# Design review: a helical minibinder for a PTS EIIA domain

The binder covers a patch of loops, strands and short helices on a PTS EIIA type-1 domain-containing protein from Erysipelotrichales. This surface mixes hydrophobic side chains with histidines and acidic residues.

Target sequence: MIFGKFKAKKVENYNICSPIKGSVIDITKTNDPLFKEEALGKGVGIIAEENTLVSPVNGVIKTFFPTKHAIGITTDDGVDILIHVGIDTVELNGKYFNALKEQGDKVKQGDKLLEVDFDGVKESGYDATVLFVVTNSQEYSSVKSCEGNKTITDTIIEIHK

Starting binder, 83 residues: MKTEVEKLADRLKEALDEMEKNPDEESKKKFKNMSPEAKEILEERVEEALKKGNKLKLLDIAIIIAAYGGFEEMRKIIKEVMK

The predicted pose of the binder on its target:
Amino acid sequence: MIFGKFKAKKVENYNICSPIKGSVIDITKTNDPLFKEEALGKGVGIIAEENTLVSPVNGVIKTFFPTKHAIGITTDDGVDILIHVGIDTVELNGKYFNALKEQGDKVKQGDKLLEVDFDGVKESGYDATVLFVVTNSQEYSSVKSCEGNKTITDTIIEIHK
Amino acid sequence: MKTEVEKLADRLKEALDEMEKNPDEESKKKFKNMSPEAKEILEERVEEALKKGNKLKLLDIAIIIAAYGGFEEMRKIIKEVMK
């Protein structure tokens, strides 16, 4: 019995939910030139309203930088995501960040990844915008942001293969 | 004798050059997603961070590069420097 002939590979839209409740703007409206110019891919900036980032996807944490401000995830569908919390926040050297996962961990949508004291970050003089990009955007027909007030169940990025 | 900052900057420049010169299939695919403009800006940021002795800024550059390939190389560099 041959299953492959009736199970076509389906290319569907991938909808990515927000990793945190907040105000979502297109990446081109953020303040880091690498991200703003979409040189690193299409995506969003998020002005966070809560302190817990969750995984927006099912996948594997490929990179979790020791300063805890940035997370790389590859989804089960092969989408590559970089979550970079704030601008120049590497300089905080992990202060205000508490990692709840490690590099190599498998994650499911909704799993807690990182606690961030956003007020502490901002009081230290840093732009705390969460920078969220699809680093392999060029592999897709389109990658579109969904702006507005979002919760962790709301779509912030639509990907068409 | 090179400082830690100078050593890190050298390794980041070498990593960017190595990704361009010696792509395996996976690195070739991921590096193609990094625009020439992004590479140029990153090189400029390495020079700027080196001039200022800003080791943590160089580490941030390393994580950005890791998103585009050479994950194991960048992780080794970051781990070494963060000791």

All structures and outcomes here are computed, not measured.

Initially, binder helix 3 lies against target D32, L34 and A39, helix 4 crosses L40, H69, H84 and V90, and helix 5 meets F65 and P66. Each round alters the working design, the best so far, and is compared with it.

## 1. K29L and D60Y

Binder K29 has no stable contact, while D60 hydrogen-bonds to target H69 and H84 and rests against V90. The variant is predicted to be strongly detrimental. It cannot be placed reliably on the target, perhaps because tyrosine is too large for the histidine site, although K29L may contribute.

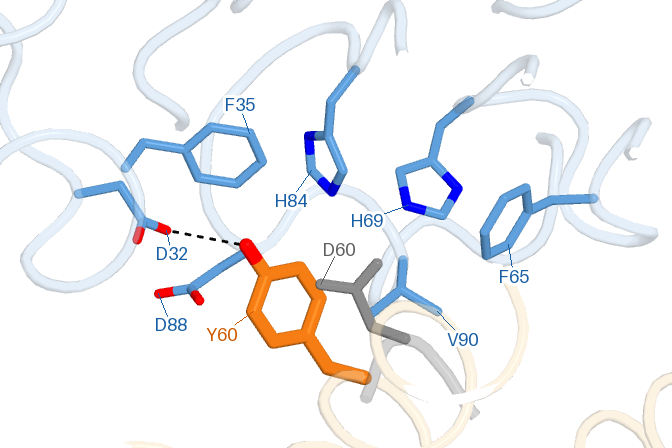
D60Y, with the old side chain gray, the new one orange and target residues, including H69, H84 and V90, blue. Only one of the repeated predictions is pictured each time, with dashes for its possible hydrogen bonds; the text goes by what most predictions agree on, which may be fewer bonds.

## 2. D60A and I78T

These substitutions replace the binder's histidine partner, D60, and I78, which touches target F65 and P66. The predicted interaction suffers, and no dependable pose emerges. Alanine cannot keep the side-chain hydrogen bonds and threonine offers less hydrophobic surface, so either could be responsible.

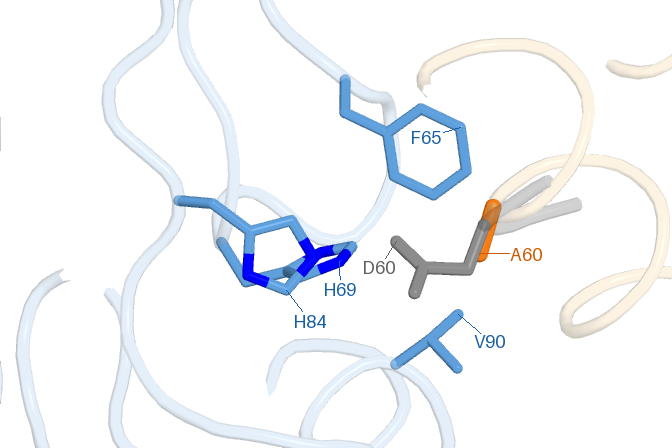
D60A beside target F65, H69, H84 and V90.

## 3. N33T and K57Q

Binder N33 grazes target A39, T135, N136 and Q138, and K57 forms a salt bridge with D88. The pair makes for a far better predicted binder and becomes the working design.

T33 only brushes target Q138, while Q57 hydrogen-bonds to D88 and E91. The backbone of binder A67 also gains a hydrogen bond to target T135. These bonds may help, but the gain cannot be assigned to either substitution.

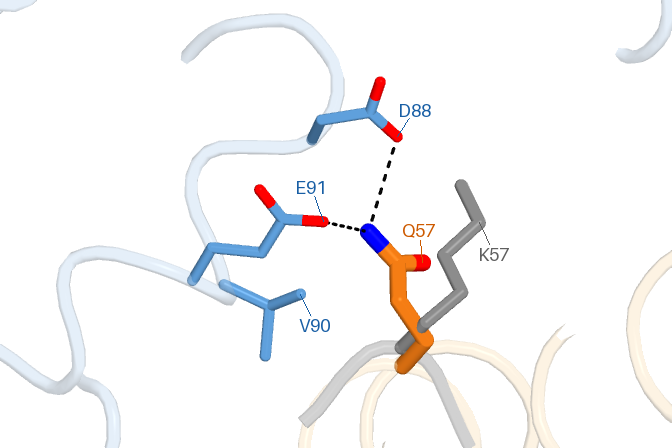
K57Q with target D88, V90 and E91.

## 4. L56A and I64A

In the starting model, binder L56 lies against target E91 and N93, and I64 against L34 and L40. With both cut to alanine, the complex is expected to form much less readily. A56 touches target V90 and A64 retains L40, but binder Q57 loses its bond to D88 and A67 leaves L82. Smaller side chains probably loosen the seating of helix 4.

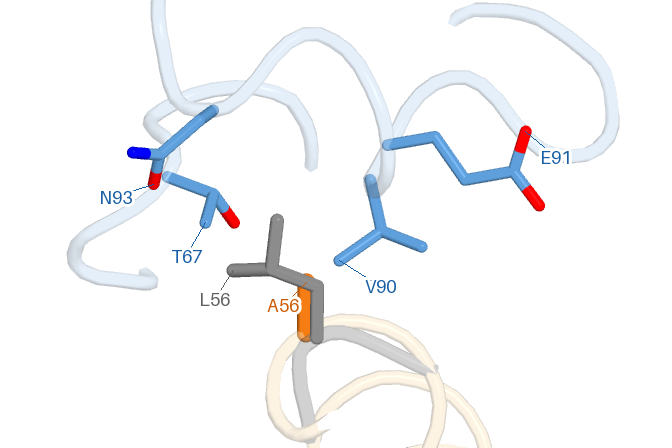
L56A near target V90, E91 and N93.

## 5. I41D and D60Y

Binder I41 touches target L34, and D60 bonds to H69 and H84. The calculation rates this variant highly detrimental and yields no trustworthy pose. Placing a charge beside leucine and removing one from the histidines are both plausible costs.

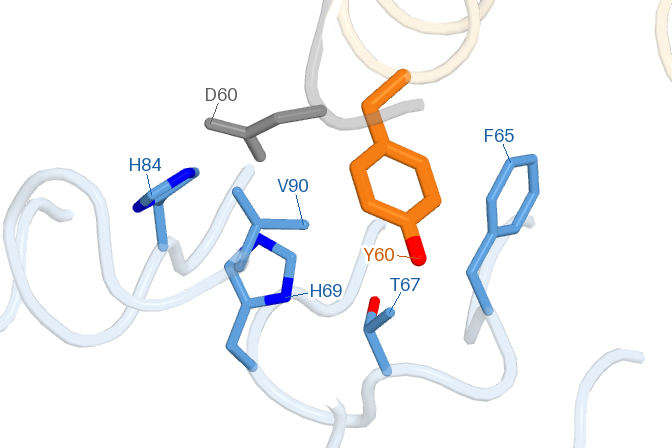
D60Y laid onto the earlier design's pose, near target H69, H84 and V90.

## 6. D60P and Y68W

Binder D60 engages the histidines, while Y68 rests on target L40 and hydrogen-bonds to the backbone of A39 and L40. The modelled interaction suffers badly, and the binder's position becomes uncertain. Proline likely distorts helix 4 besides removing the carboxylate, which obscures any effect of tryptophan.

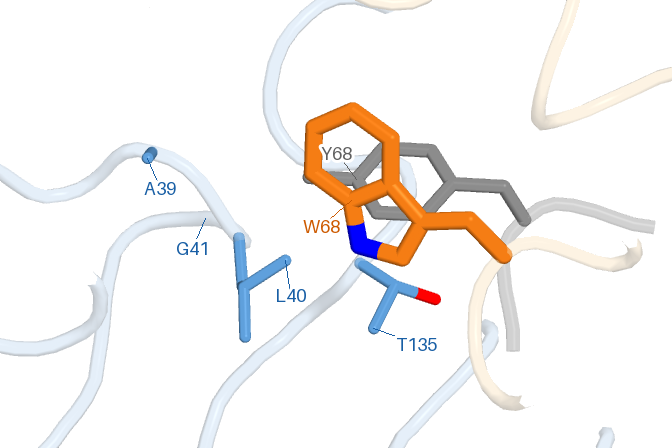
Y68W beside target A39, L40, G41 and T135.

## 7. I63V and Y68F

Binder I63 contacts target F65, and Y68 bonds to the backbone of A39 and L40. Trimming both makes for a better predicted binder, and the substitutions carry forward.

V63 keeps target F65, and F68 sits against L40 and T135. Binder S35 gains a hydrogen bond to the target A39 backbone, and A66 reaches T63. The tyrosine hydroxyl appears dispensable, though the individual effects remain unresolved.

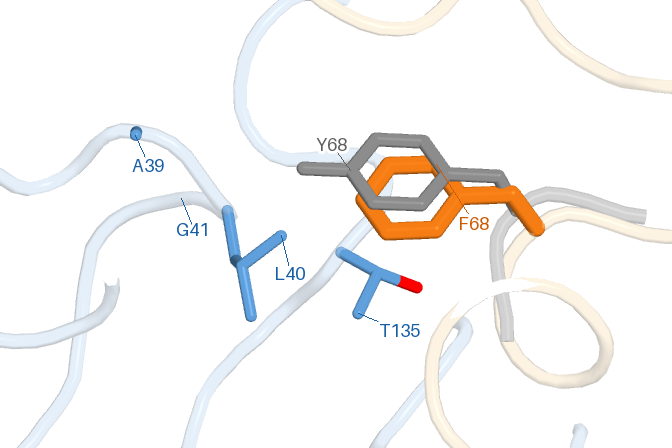
Y68F with target A39, L40, G41 and T135.

## 8. D60P and F71Y

Binder D60 holds target H69 and H84, and F71 touches K62. After substitution, the complex is predicted to form far less readily, with no reliable arrangement. As in round 6, proline within helix 4 is the likelier cause.

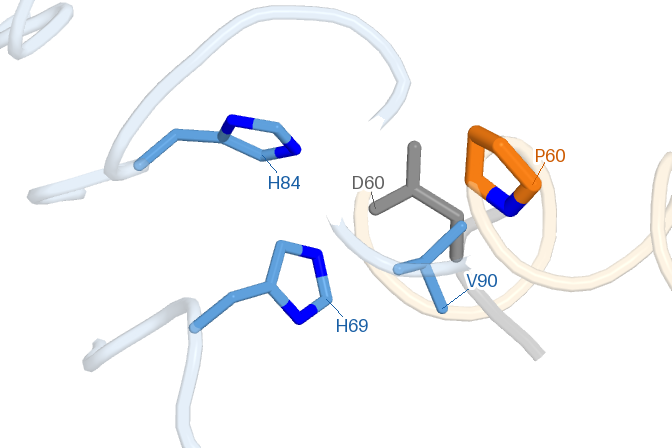
D60P facing target H69, H84 and V90.

## 9. V63M and I78W

Binder V63 and I78 both lean on target F65. Enlarging them is computed to be about inconsequential, so the working design stays.

M63 spreads across target T63, F65, A70 and I71, and W78 covers F65, P66 and T67. Binder A67 loses its backbone bond to T135, which may offset the extra packing. Broader contact does not guarantee a better prediction.

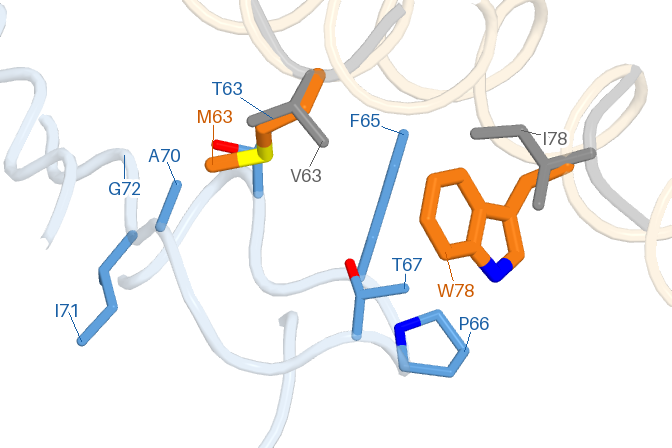
V63M and I78W around target T63, F65, P66, T67, A70 and I71.

## 10. D60W and A66N

Binder D60 bonds to the histidines, and A66 touches target T63 and F65. The predicted interaction suffers severely. In a shifted pose, W60 presses against target F65, H69, A70, H84 and V90 without the hydrogen bonds, and N66 has no stable contact. Bulk seems a poor replacement for polar pairing, although the loss at position 66 may also matter.

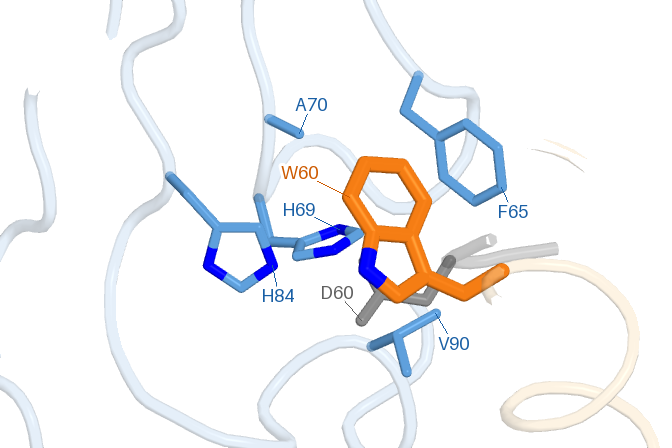
D60W among target F65, H69, A70, H84 and V90.

## 11. A62K and R75V

Binder A62 skims target F65, and R75 lightly touches F65 and Q103. The substitutions make for a far worse predicted binder with no well-defined pose. Such faint contacts do not explain the drop; disturbed packing within the binder is one possibility.

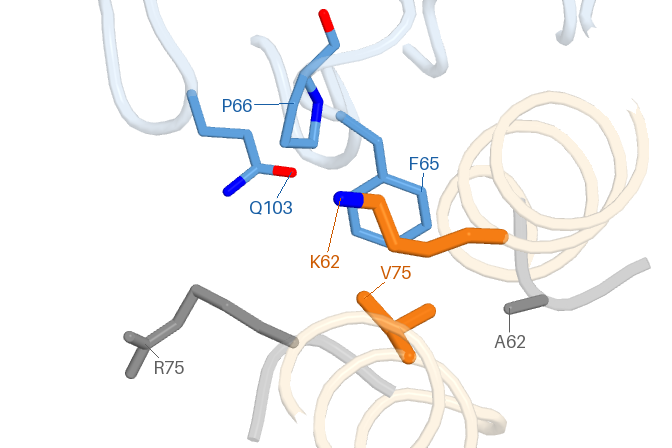
R75V and A62K laid onto the earlier design's pose, near target F65, P66 and Q103.

## 12. D60N and M74I

Binder D60 bonds to target H69 and H84, while M74 grazes F65. With these substitutions, the complex is expected to form far less readily.

N60 still hydrogen-bonds to both histidines, and I74 has no lasting contact. Since asparagine preserves the size and the bonds, the result suggests that aspartate's negative charge matters. M74I could also account for the loss.

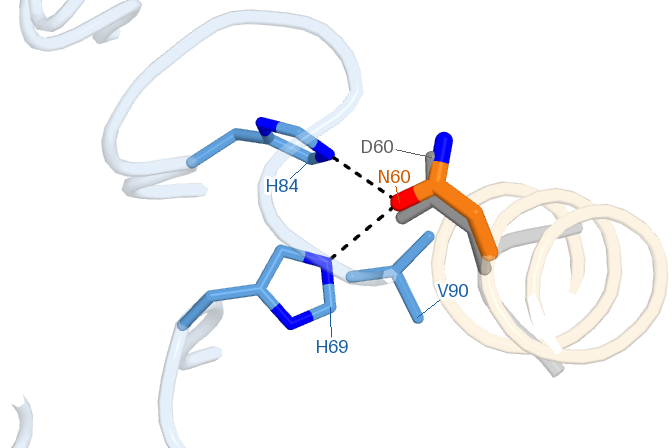
D60N with target H69, H84 and V90.

## 13. R45S and I64W

Binder R45 forms a salt bridge with target D32 and touches L34, and I64 rests on L40. The predicted effect is strongly detrimental, and the binder cannot be positioned with confidence. Serine is probably too short to replace arginine, and tryptophan may overfill the space beside L40.

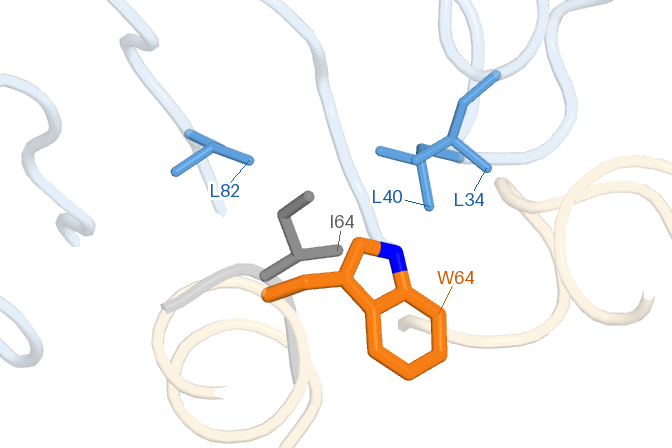
I64W laid onto the earlier design's pose, beside target L34, L40 and L82.

## 14. Q57K and V63I

Both substitutions restore starting residues. Binder Q57 hydrogen-bonds to target D88 and E91, and V63 touches F65. The predicted interaction benefits, and this becomes the working design.

K57 again forms a salt bridge with target D88, and I63 stays on F65. The pose shifts to bring in helix 1: binder L8 meets target T67, R11 hydrogen-bonds to N93, and L12 meets F65. Binder S35 and A38 leave target A39, and R45 gives up D32. The new helix 1 surface may outweigh those losses. Evidently the earlier gains can be exceeded without Q57 and V63.

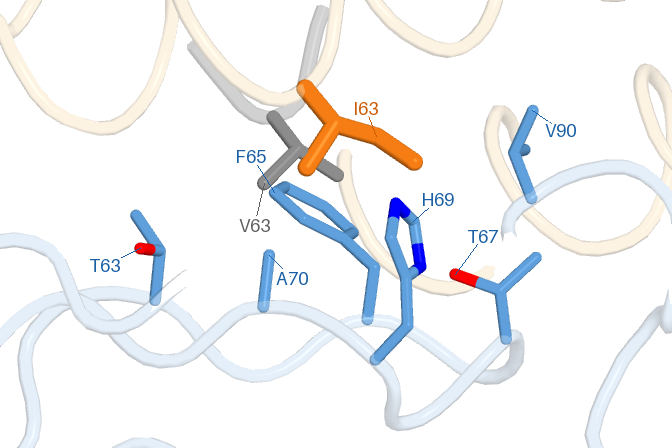
V63I near target T63, F65, H69 and A70.

## 15. L8D and L56Y

Binder L8 touches target T67, and L56 lies along E91. Replacing them makes for a much worse predicted binder. D8 has no stable contact, Y56 meets target V90 and N93, and the pose moves, separating binder R11 from N93 and A15 from F65 and P66. Either the charge or the larger ring could displace helix 1.

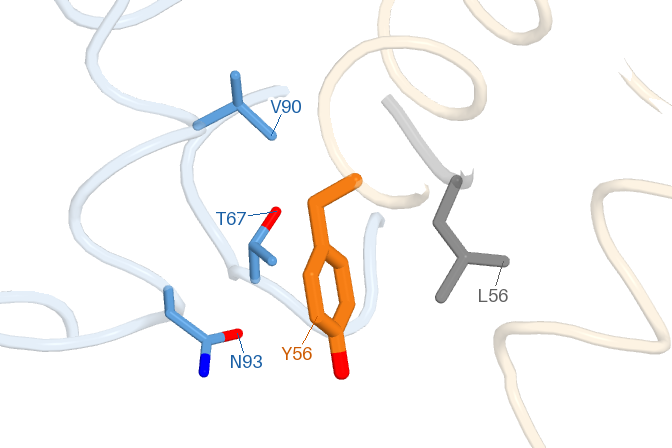
L56Y near target T67, V90 and N93, with the old binder laid onto the new pose.

## 16. R11Y and I63Y

Binder R11 hydrogen-bonds to target N93, and I63 contacts F65. With tyrosine at both positions, the modelled complex forms far less readily. Y63 covers target T63, F65 and P66, but the pose shifts and binder L8, Y11, L12 and A15 lose their partners. The larger ring at 63 may compete with helix 1 for F65.

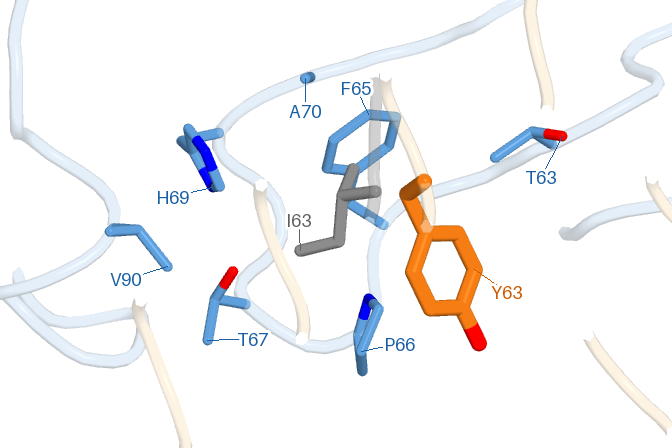
I63Y beside target T63, F65 and P66.

## 17. F68Q and M74I

Binder F68 rests against target L40 and T135, and M74 against F65. This variant is computed to be highly detrimental. Q68 retains only T135, I74 makes no stable contact, and helix 1 contacts are lost as the binder moves. Reduced hydrophobic coverage of L40 and F65 is a likely reason.

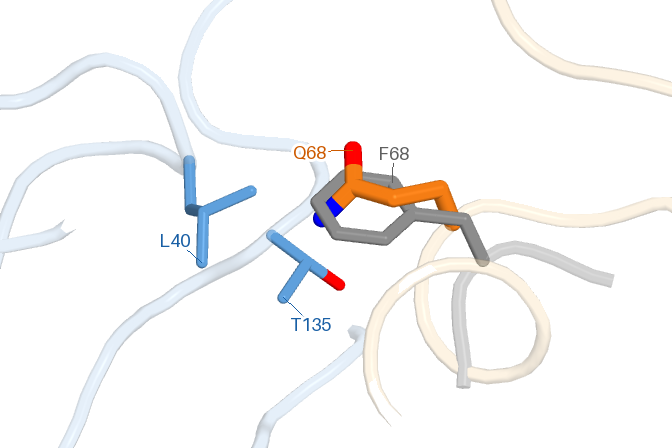
F68Q with target L40 and T135.

## 18. R45K and F68K

Binder R45 now lies over target P33 and L34 and forms a salt bridge with E37, while F68 covers L40 and T135. The predicted interaction suffers greatly.

K45 only grazes arginine's partners, and K68 bonds to the target T135 backbone but leaves L40. The shifted pose loses helix 1 contacts, and a new salt bridge from binder K32 to target D80 apparently cannot compensate. Lysine may lack the broad packing surface of either original residue.

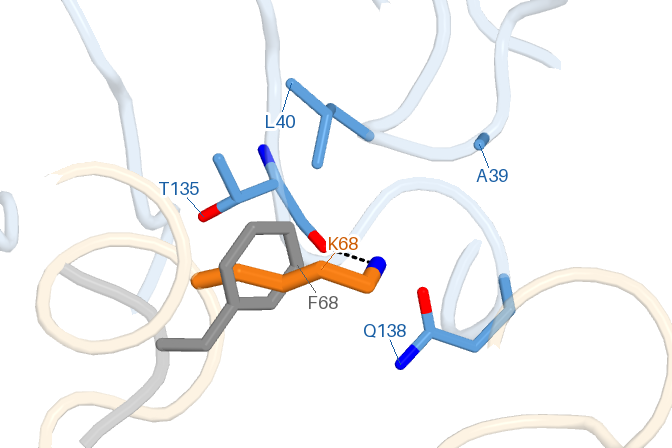
F68K near target A39, L40, T135 and Q138.

## The final design

The best design comes from round 14: MKTEVEKLADRLKEALDEMEKNPDEESKKKFKTMSPEAKEILEERVEEALKKGNKLKLLDIAIIIAAFGGFEEMRKIIKEVMK

It differs from the start only by N33T and Y68F, yet is predicted to bind far better, with a confidently modelled interface. Neither substitution is tested alone, and the faint contacts at position 33 do not explain what threonine might add.

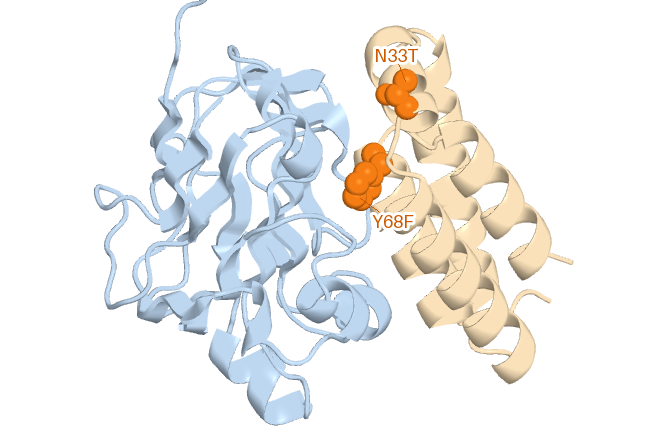
The final complex, with the target pale blue, the binder pale orange and the side chains that differ from the start as orange spheres.

## What this target wants

The predictions favor a helix that presents an aspartate, binder D60, to target H69 and H84. Every variant replacing it fares worse, even with asparagine, although each carries a second substitution.

Around it, they favor medium-sized hydrophobic residues: binder L56 against target E91, I63 against F65, and I64 among F35, L40, L82 and H84. Small A66 and A67 fit against target F65 and L82, and phenylalanine at 68 covers L40 and T135. Binder L12, A15, M19 and M74 complete the cover of target F65, with L8 on T67.

At the edges, the favored design keeps T33 and uses complementary polar residues: binder K57 with target D88, R45 with E37, K30 with D80, D24 with K62, and R11 with N93.

Within the limits of paired substitutions, the predictions argue against proline in helix 4, charges at binder positions 8, 41 and 62, and glutamine or lysine at 68. They also disfavor isoleucine at 74, shrinking 56 and 64 together, and large aromatics at 56, 60, 63 or 64.